Interviewer: A lone tryptophan sits at one edge of the site, beside a helix carrying both greasy and positively charged side chains. The target is a response regulator from Arenimonas, possibly just one domain of it, and the binder is a 73-residue minibinder.

The target reads: FAIEVPRAAPAPAAAVAAEPNPPEPPRSRVLVVDNDPAVLRGMQALLSGWQCEVLAARDADQALRLVALGAPDLMLLDYHLDGGQTGLGLRERLAAAMPPCPCVIITADHSTQVRDAVSGAGCSLLHKPLKPLALKSVMARLLAAQAR

The starting binder reads: SRREIRELKQYFEEVTEGDDEFRELYEEAYRRRSVRLFRRLLRRYFRKYPMFSEADFQRLMTAFERLMELEAQ

The two are predicted to dock like this:
Amino acid sequence: FAIEVPRAAPAPAAAVAAEPNPPEPPRSRVLVVDNDPAVLRGMQALLSGWQCEVLAARDADQALRLVALGAPDLMLLDYHLDGGQTGLGLRERLAAAMPPCPCVIITADHSTQVRDAVSGAGCSLLHKPLKPLALKSVMARLLAAQAR
Amino acid sequence: SRREIRELKQYFEEVTEGDDEFRELYEEAYRRRSVRLFRRLLRRYFRKYPMFSEADFQRLMTAFERLMELEAQ
């Protein structure tokens, strides 16, 4: 993963040293869909460290099964899924099965076609490789808007 | 160095990619070359979103302070 600070400063493991900081935010249920197991493991570790409940799926069928058991508060969907499916297509299928849910599309594809499609669908867009703080800021905004 | 300046600016571009409010506060403080303004705006932004930690705040402050130090040389 790309390092946040350009001078190769590592993610400070010491930041894990139990900072008794802020009031605990509500636990959020986050659906993550990506066909790459390494991405799923990394996202799961990251989001769990932010005390989110992670629903991890490798494809659309798994995602639909997980959502049938309980709707997420937020969706993080890879744009290019197996079988020519897209994260936007999956979002439409999930929307039929649950209340409105904010969605972030995550992709390595920088084409204007993808950017325009995601914007036209009203989803947030982030590019791989993800900076953890970029993801955190988008999630914080979207989850705060939903709680209102 | 100019390379480090480019890398820090790229870092802020990436960190603020999905959040216009965050991007605007960075750009305003950068335009004014003001660490004090960045600290104030960032603290106000962080109060809106409990998900951010003090470590997140310090990481961003350290990066911005370094960028300002390099820009002043």
């Amino acid at each position: 993963f790309a390092i946040e600070v350009p001078r190769a400063a590592p993610a400070p493991a010491a930041a894990v040293a139990a900072e008794p900081n802020p009031p605990e935010p509500p636990r959020s249920r986050v659906l993550v869909v990506d066909n790459d197991p390494a991405v799923l493991r990394g996202m799961q570790a990251l989001l769990s460290g932010w005390q989110c409940e992670v629903l991890a799926a490798r494809d659309a069928d798994q995602a639909l099964r997980l959502v049938a058991l309980g709707a997420p508060d937020l969706m993080l969907l890879d744009y290019h899924l197996d079988g020519g499916q897209t994260g936007l297509g999956l979002r439409e299928r999930l929307a039929a099965a649950m209340p409105p849910c904010p969605c972030v599309i995550i992709t390595a594809d920088h084409s204007t076609q993808v950017r325009d499609a995601v914007s036209g669908a009203g989803c947030s867009l982030l590019h791989k490789p993800l900076k953890p703080l970029a993801l955190k800021s988008v999630m914080a905004r979207l989850l705060a808007a939903q709680a209102r | 160095s100019r390379r480090e300046i480019r890398e820090l600016k790229q870092y802020f571009e990436e960190v603020t990619e999905g959040d216009d409010e965050f991007r605007e506060l960075y750009e305003e403080a950068y335009r004014r070359r003001s660490v004090r303004l960045f600290r104030r705006l960032l603290r106000r932004y962080f109060r809106k979103y409990p998900m951010f930690s003090e470590a997140d705040f310090q990481r961003l402050m350290t990066a911005f302070e370094r960028l300002m130090e390099l820009e002043a040389q």

Designer: All the structures and binding effects here are computed predictions, and none is a measurement. In the starting model, the binder's first helix lies against target K131 and L133. A binder loop bearing Y49, M51 and F52 covers the target helix from K136 to A144 and reaches that tryptophan, target W50.

Interviewer: Each design modifies the incumbent, the best binder so far. Take E17→M. This glutamate in the binder's first helix rests on target L126 and hydrogen-bonds to H127. What would you anticipate for binding?

Designer: A predicted decline, with no reliable bound arrangement. Methionine cannot replace a carboxylate as a hydrogen-bond partner, which may matter to the starting binder.

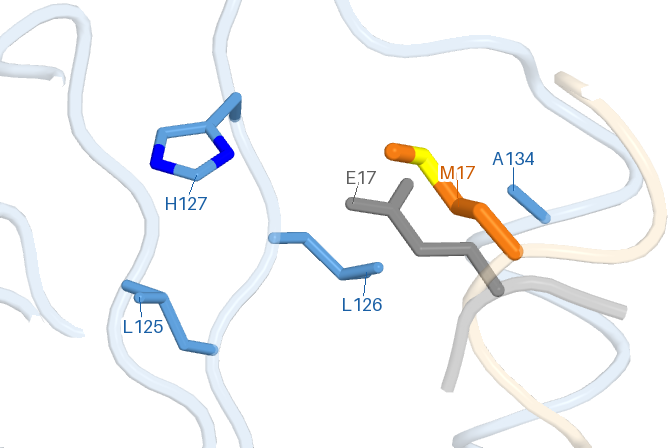
Binder E17→M near target L126 and H127, with the old side chain gray, the new one orange and target residues blue. In every panel, a dashed line is a polar contact in that particular model; the discussion ignores those that don't recur across predictions.

Interviewer: Is E17→D/F52→H/R66→W harmful or helpful? Binder E17 has those same contacts, F52 lies over target K136, S137 and A140, and R66 in the fourth helix has no regular partner.

Designer: Harmful, by prediction, and the binder's placement is uncertain. Aspartate has less reach and histidine makes a more polar cover, but the effects cannot be separated.

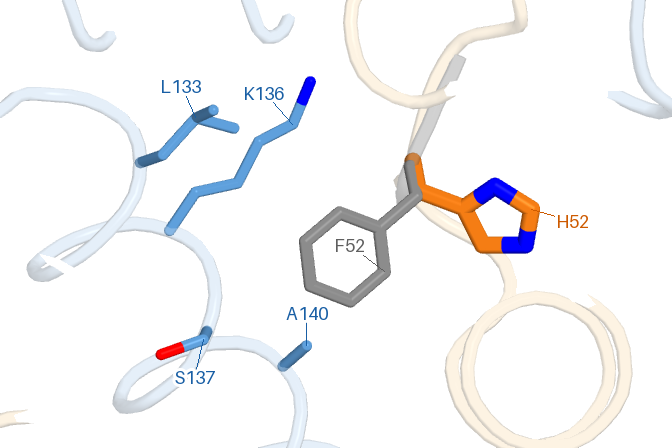
Binder F52→H overlaid on the incumbent's pose, with target L133, K136, S137 and A140.

Interviewer: In the binder, E4 makes no lasting target contact, while D56 in the fourth helix packs against target L133 and K136 and forms a salt bridge with that lysine. Does E4→V/D56→E improve complementarity?

Designer: No, modelled binding worsens, without a dependable pose. Glutamate keeps the charge but may overshoot the lysine. Valine, a poorer helix former, could also contribute.

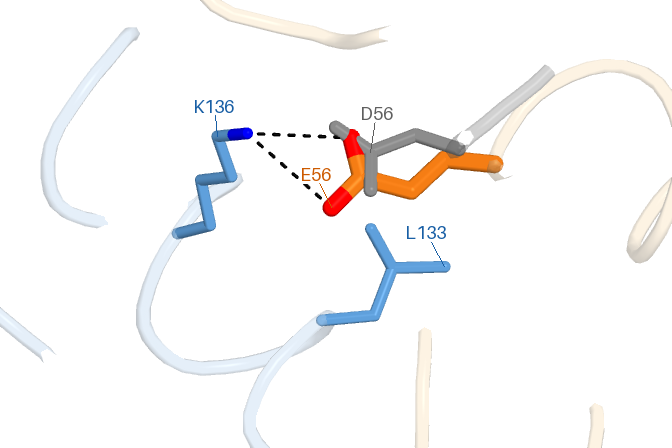
Binder D56→E beside target L133 and K136.

Interviewer: Explain whether E7→L/F52→M/D56→W gains or loses affinity. Binder E7 stays clear of the target, while F52 and D56 both meet target K136.

Designer: It is predicted to lose affinity, and no convincing complex emerges. Trading a flat ring for a flexible chain and a salt bridge for a bulky indole plausibly disrupts the packing around that lysine.

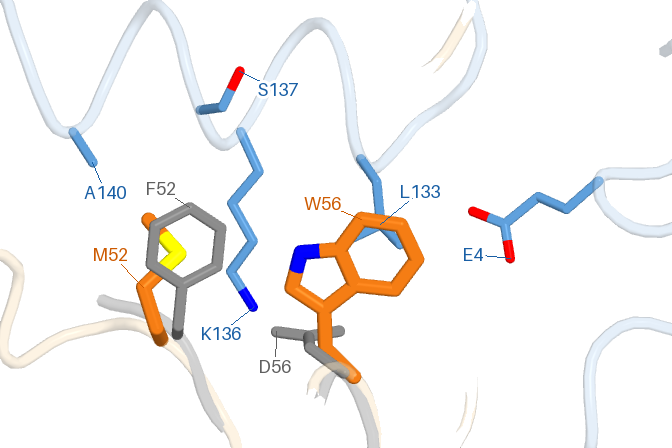
Binder F52→M/D56→W overlaid on the incumbent's pose, near target L133, K136, S137 and A140.

Interviewer: Does E4→W/Y11→W/Y45→E make a weaker binder? Its E4 is free, Y11 grazes target K131 and L133, and Y45 in the third helix grazes S137.

Designer: Yes, weaker in the prediction, with the docking unresolved. Such faint contacts explain little, though added bulk or a new charge might disturb the binder's own packing.

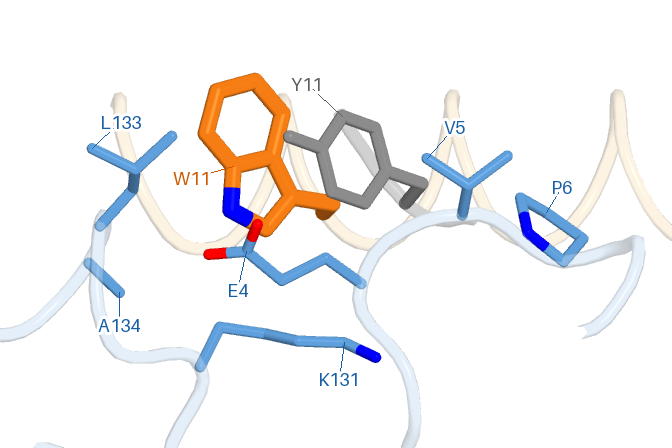
Binder Y11→W overlaid on the incumbent's pose, near target K131, L133 and A134.

Interviewer: Binder D19, in the loop after the first helix, only brushes target S137 and R141. Is binding preserved, improved or reduced following D19→N?

Designer: Greatly improved, the model says, so this becomes the incumbent. N19 hydrogen-bonds to the backbone of target S137, while binder D56 loses its packing against K136. Asparagine is about the size of aspartate, but its amide can donate a hydrogen bond. A backbone carbonyl would welcome that, probably more than nearby R141 welcomes a negative charge.

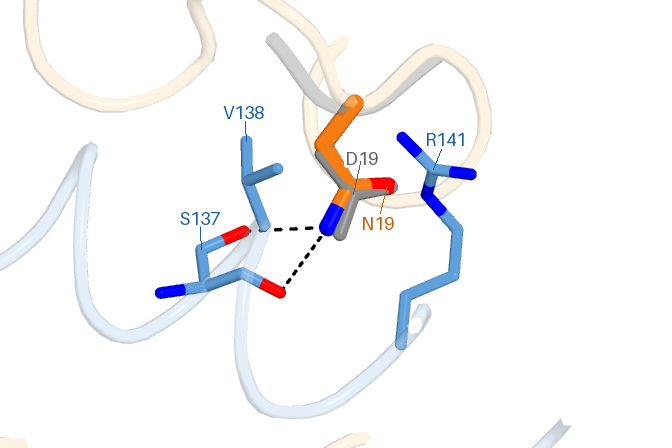
Binder D19→N beside target S137, V138 and R141.

Interviewer: What would you expect from K9→L/F22→L/Y45→F? Binder K9 has no settled target partner, F22 in the second helix leans on target S137, and Y45 skims it.

Designer: An improvement in computed binding, and all three are carried forward. Yet L9 and F45 make no sustained contact, and L22 only grazes S137. Elsewhere, binder V15 gains a backbone hydrogen bond to target S137, N19 packs against that serine, and F52 settles on A140. V15 leaves target K131, and E17 gives up L126 and H127, so those contacts are dispensable here. Together the substitutions may reseat the binder around S137.

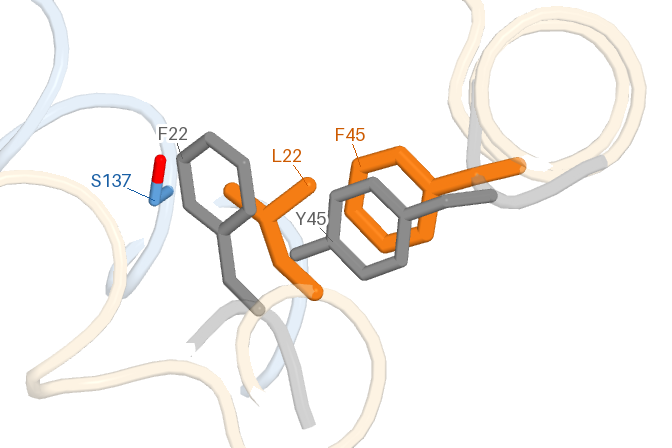
Binder F22→L/Y45→F around target S137.

Interviewer: Does R6→E/F52→N/M68→I help or harm? Binder R6 and M68 hold no steady contact, and F52 now spans target L133, K136, S137 and A140.

Designer: It appears very harmful in the model, which cannot place the binder reliably. Losing the ring is the natural suspect, though this combination cannot establish that.

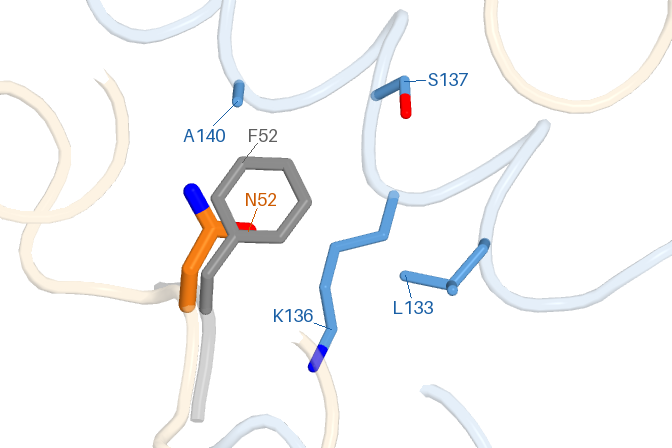
Binder F52→N overlaid on the incumbent's pose, with target L133, K136, S137 and A140.

Interviewer: Does V15→E/T16→M improve the fit? Binder V15 rests on target L133 and bonds through its backbone to S137, while T16 has no regular partner.

Designer: No, predicted binding worsens sharply, and the pose is unreliable. A charge pressed against leucine would be costly to strip of water, although methionine may share the blame.

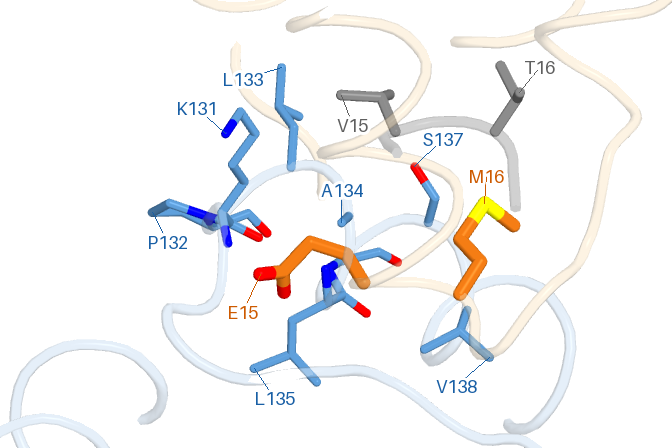
Binder V15→E/T16→M overlaid on the incumbent's pose, near target L133, A134 and S137.

Interviewer: Does F52→T/E71→L gain or lose affinity? Binder F52 covers the patch from target L133 to A140, and E71, near the chain's end, is unengaged.

Designer: It loses a great deal of predicted affinity and has no well-defined pose. Threonine is probably too small and polar to fill the ring's place, though it is not tested alone.

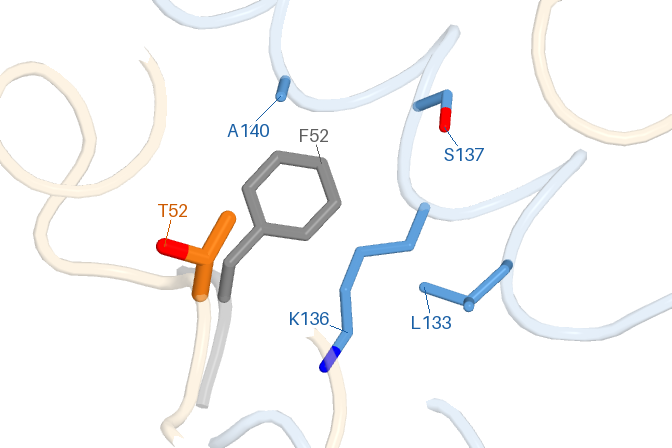
Binder F52→T overlaid on the incumbent's pose, with target L133, K136, S137 and A140.

Interviewer: Binder E14 packs and forms a salt bridge with target K131, N19 packs and bonds with S137, and S53 brushes K136. Does E14→D/N19→D/S53→G weaken binding?

Designer: Yes, it is computed to be much weaker, with no trustworthy arrangement. Restoring D19 undoes the earlier helpful substitution. Shortening E14 and loosening the loop with glycine could add to the cost.

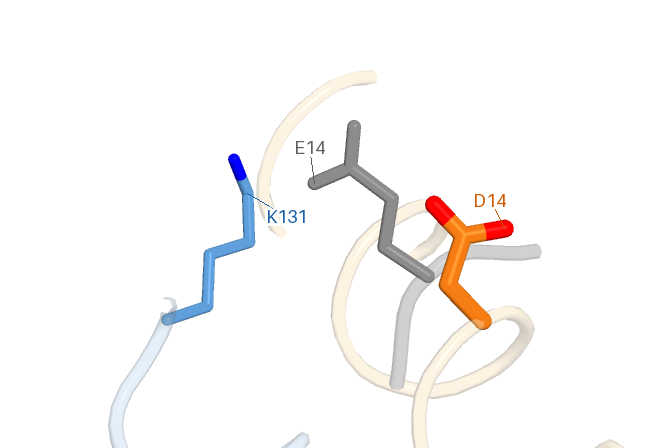
Binder E14→D overlaid on the incumbent's pose, beside target K131.

Interviewer: Is binding maintained, raised or lowered by E17→W/G18→R/N19→H? Binder E17 now just skims target L125, the G18 backbone hydrogen-bonds to R141, and N19 holds S137.

Designer: Lowered substantially in the prediction, and the complex is poorly defined. All three side chains grow, perhaps crowding a close-fitting turn, and arginine brings positive charge toward target R141.

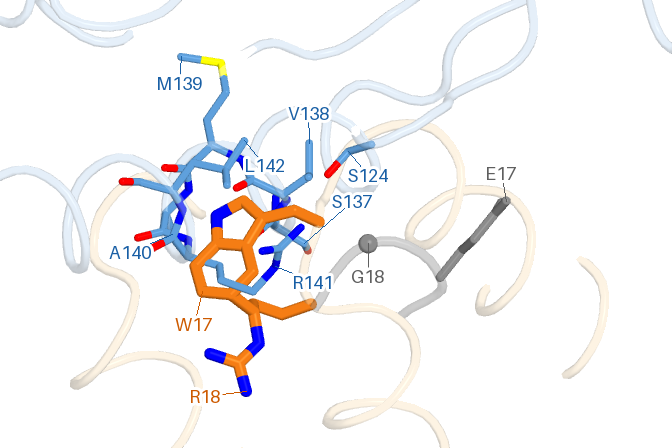
Binder E17→W/G18→R overlaid on the incumbent's pose, near target S137, V138 and R141.

Interviewer: What do you anticipate for E14→K/N19→F/F52→Y? These replace the binder's salt bridge to target K131, its amide at S137 and its ring over L133 to A140.

Designer: A steep predicted decline, without a credible pose. Lysine would repel K131, and phenylalanine cannot supply the amide's hydrogen bond. With those alongside, tyrosine's own effect is unknown.

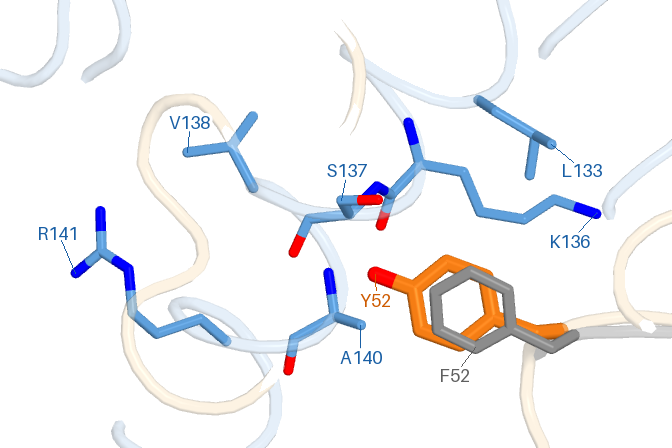
Binder F52→Y overlaid on the incumbent's pose, near target L133, K136, S137 and A140.

Interviewer: Is R3→E/S53→D harmful or helpful? Binder R3 makes no consistent contact, and S53 lightly touches target K136.

Designer: Helpful, according to the model, and both join the incumbent. E3 remains unengaged and D53 still only grazes K136, so contacts do not explain the gain. A more negative binder may suit a site lined with lysines and arginines.

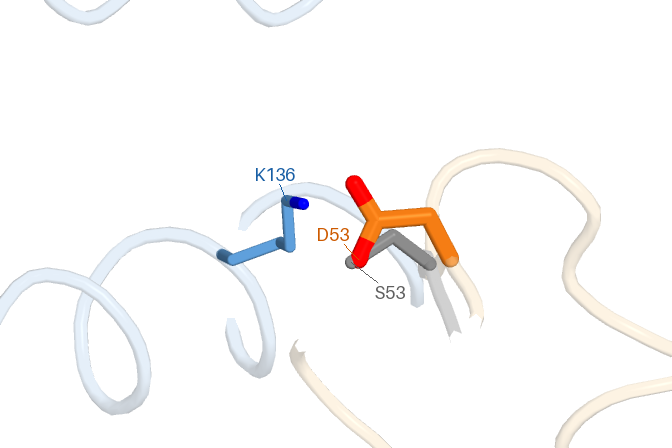
Binder S53→D beside target K136.

Interviewer: Does Y11→S/E14→M/D56→E improve complementarity? Binder Y11 and E14 both pack against target K131, E14 pairing with its charge, while D56 touches L133 and pairs with K136.

Designer: No, expected binding is far worse, and the placement is in doubt. K131 would lose both an aromatic neighbour and its countercharge. D56→E features in another setback, but again in company.

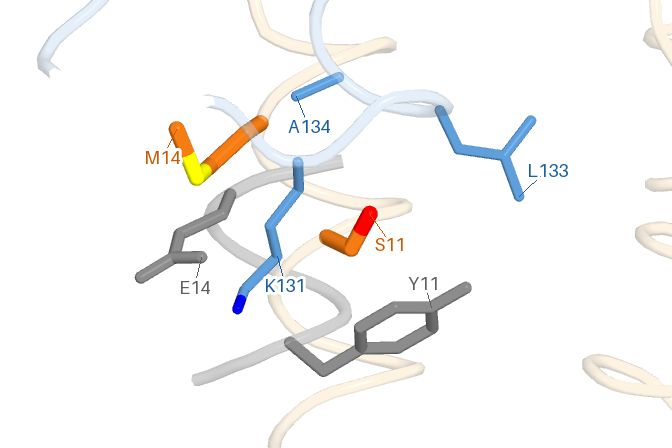
Binder Y11→S/E14→M overlaid on the incumbent's pose, near target K131, L133 and A134.

Interviewer: Explain whether F52→N alone gains or loses affinity. The binder's ring sits against target L133, K136, S137 and A140.

Designer: It loses heavily in predicted affinity. N52 merely brushes K136, S137 and A140, and no longer reaches L133. Binder Y11 leaves target K131, V15 loses its bond to S137, and N19 stops packing there. Instead V15 returns to K131, and E17 to L126 and the H127 backbone, resembling the starting arrangement. I infer that the phenyl ring both fills this patch and holds the binder in register.

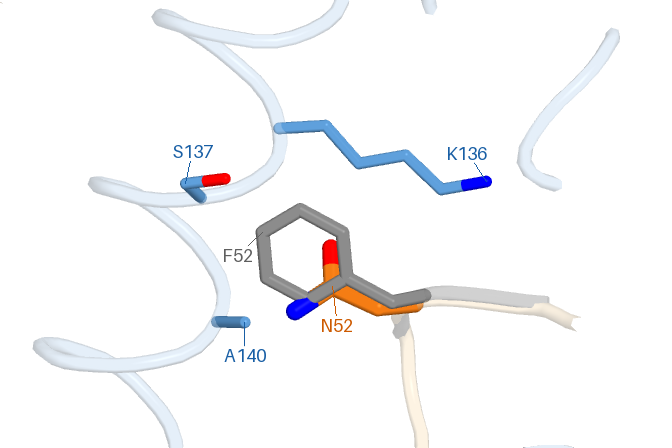
Binder F52→N with the incumbent laid onto the new pose, near target K136, S137 and A140.

Interviewer: Which design is best overall?

Designer: The one carrying R3→E/K9→L/D19→N/F22→L/Y45→F/S53→D. It is predicted to bind far better than the start, with a confidently modelled interface.

Its sequence is: SREEIRELLQYFEEVTEGNDELRELYEEAYRRRSVRLFRRLLRRFFRKYPMFDEADFQRLMTAFERLMELEAQ

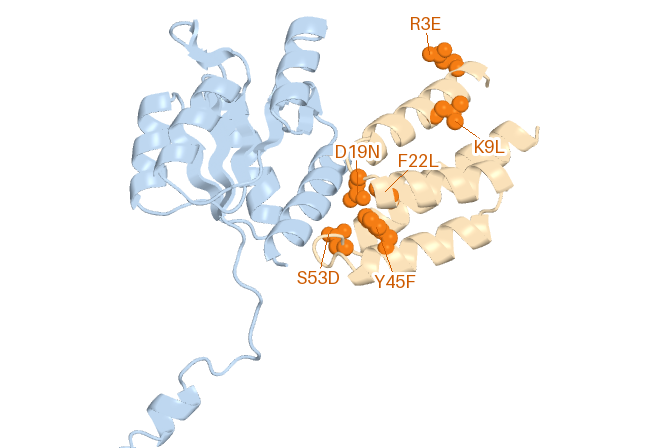
The final complex, with the target pale blue, the binder pale orange and side chains that differ from the start as orange spheres.

Interviewer: What does this target want from a binder?

Designer: The predictions most clearly favor asparagine at binder position 19, bonding to the target's S137 backbone, and phenylalanine at 52, spanning L133 to A140. Single substitutions support both.

The rest leans on modelled contacts and combined substitutions. Target L133 is surrounded by binder V15, F52, L60, D56 and R59, and appears to want nonpolar packing. Target K131 takes binder Y11 and the acid E14, while K136 takes the acid D56. A compact G18 offers its backbone to target R141. Binder Y49 covers target A140 and A144, and M51 reaches W50, K136 and M139, though neither is varied.

The predictions argue against small polar residues at binder position 52 and aspartate at 19. More tentatively, they discourage charge at 15, bulk in the turn around 18, and resizing or removing the acids at 14 and 56. Positive charge facing this basic site also looks unwise, and binder K48, which remains close to target R148, is an untested place to remove some.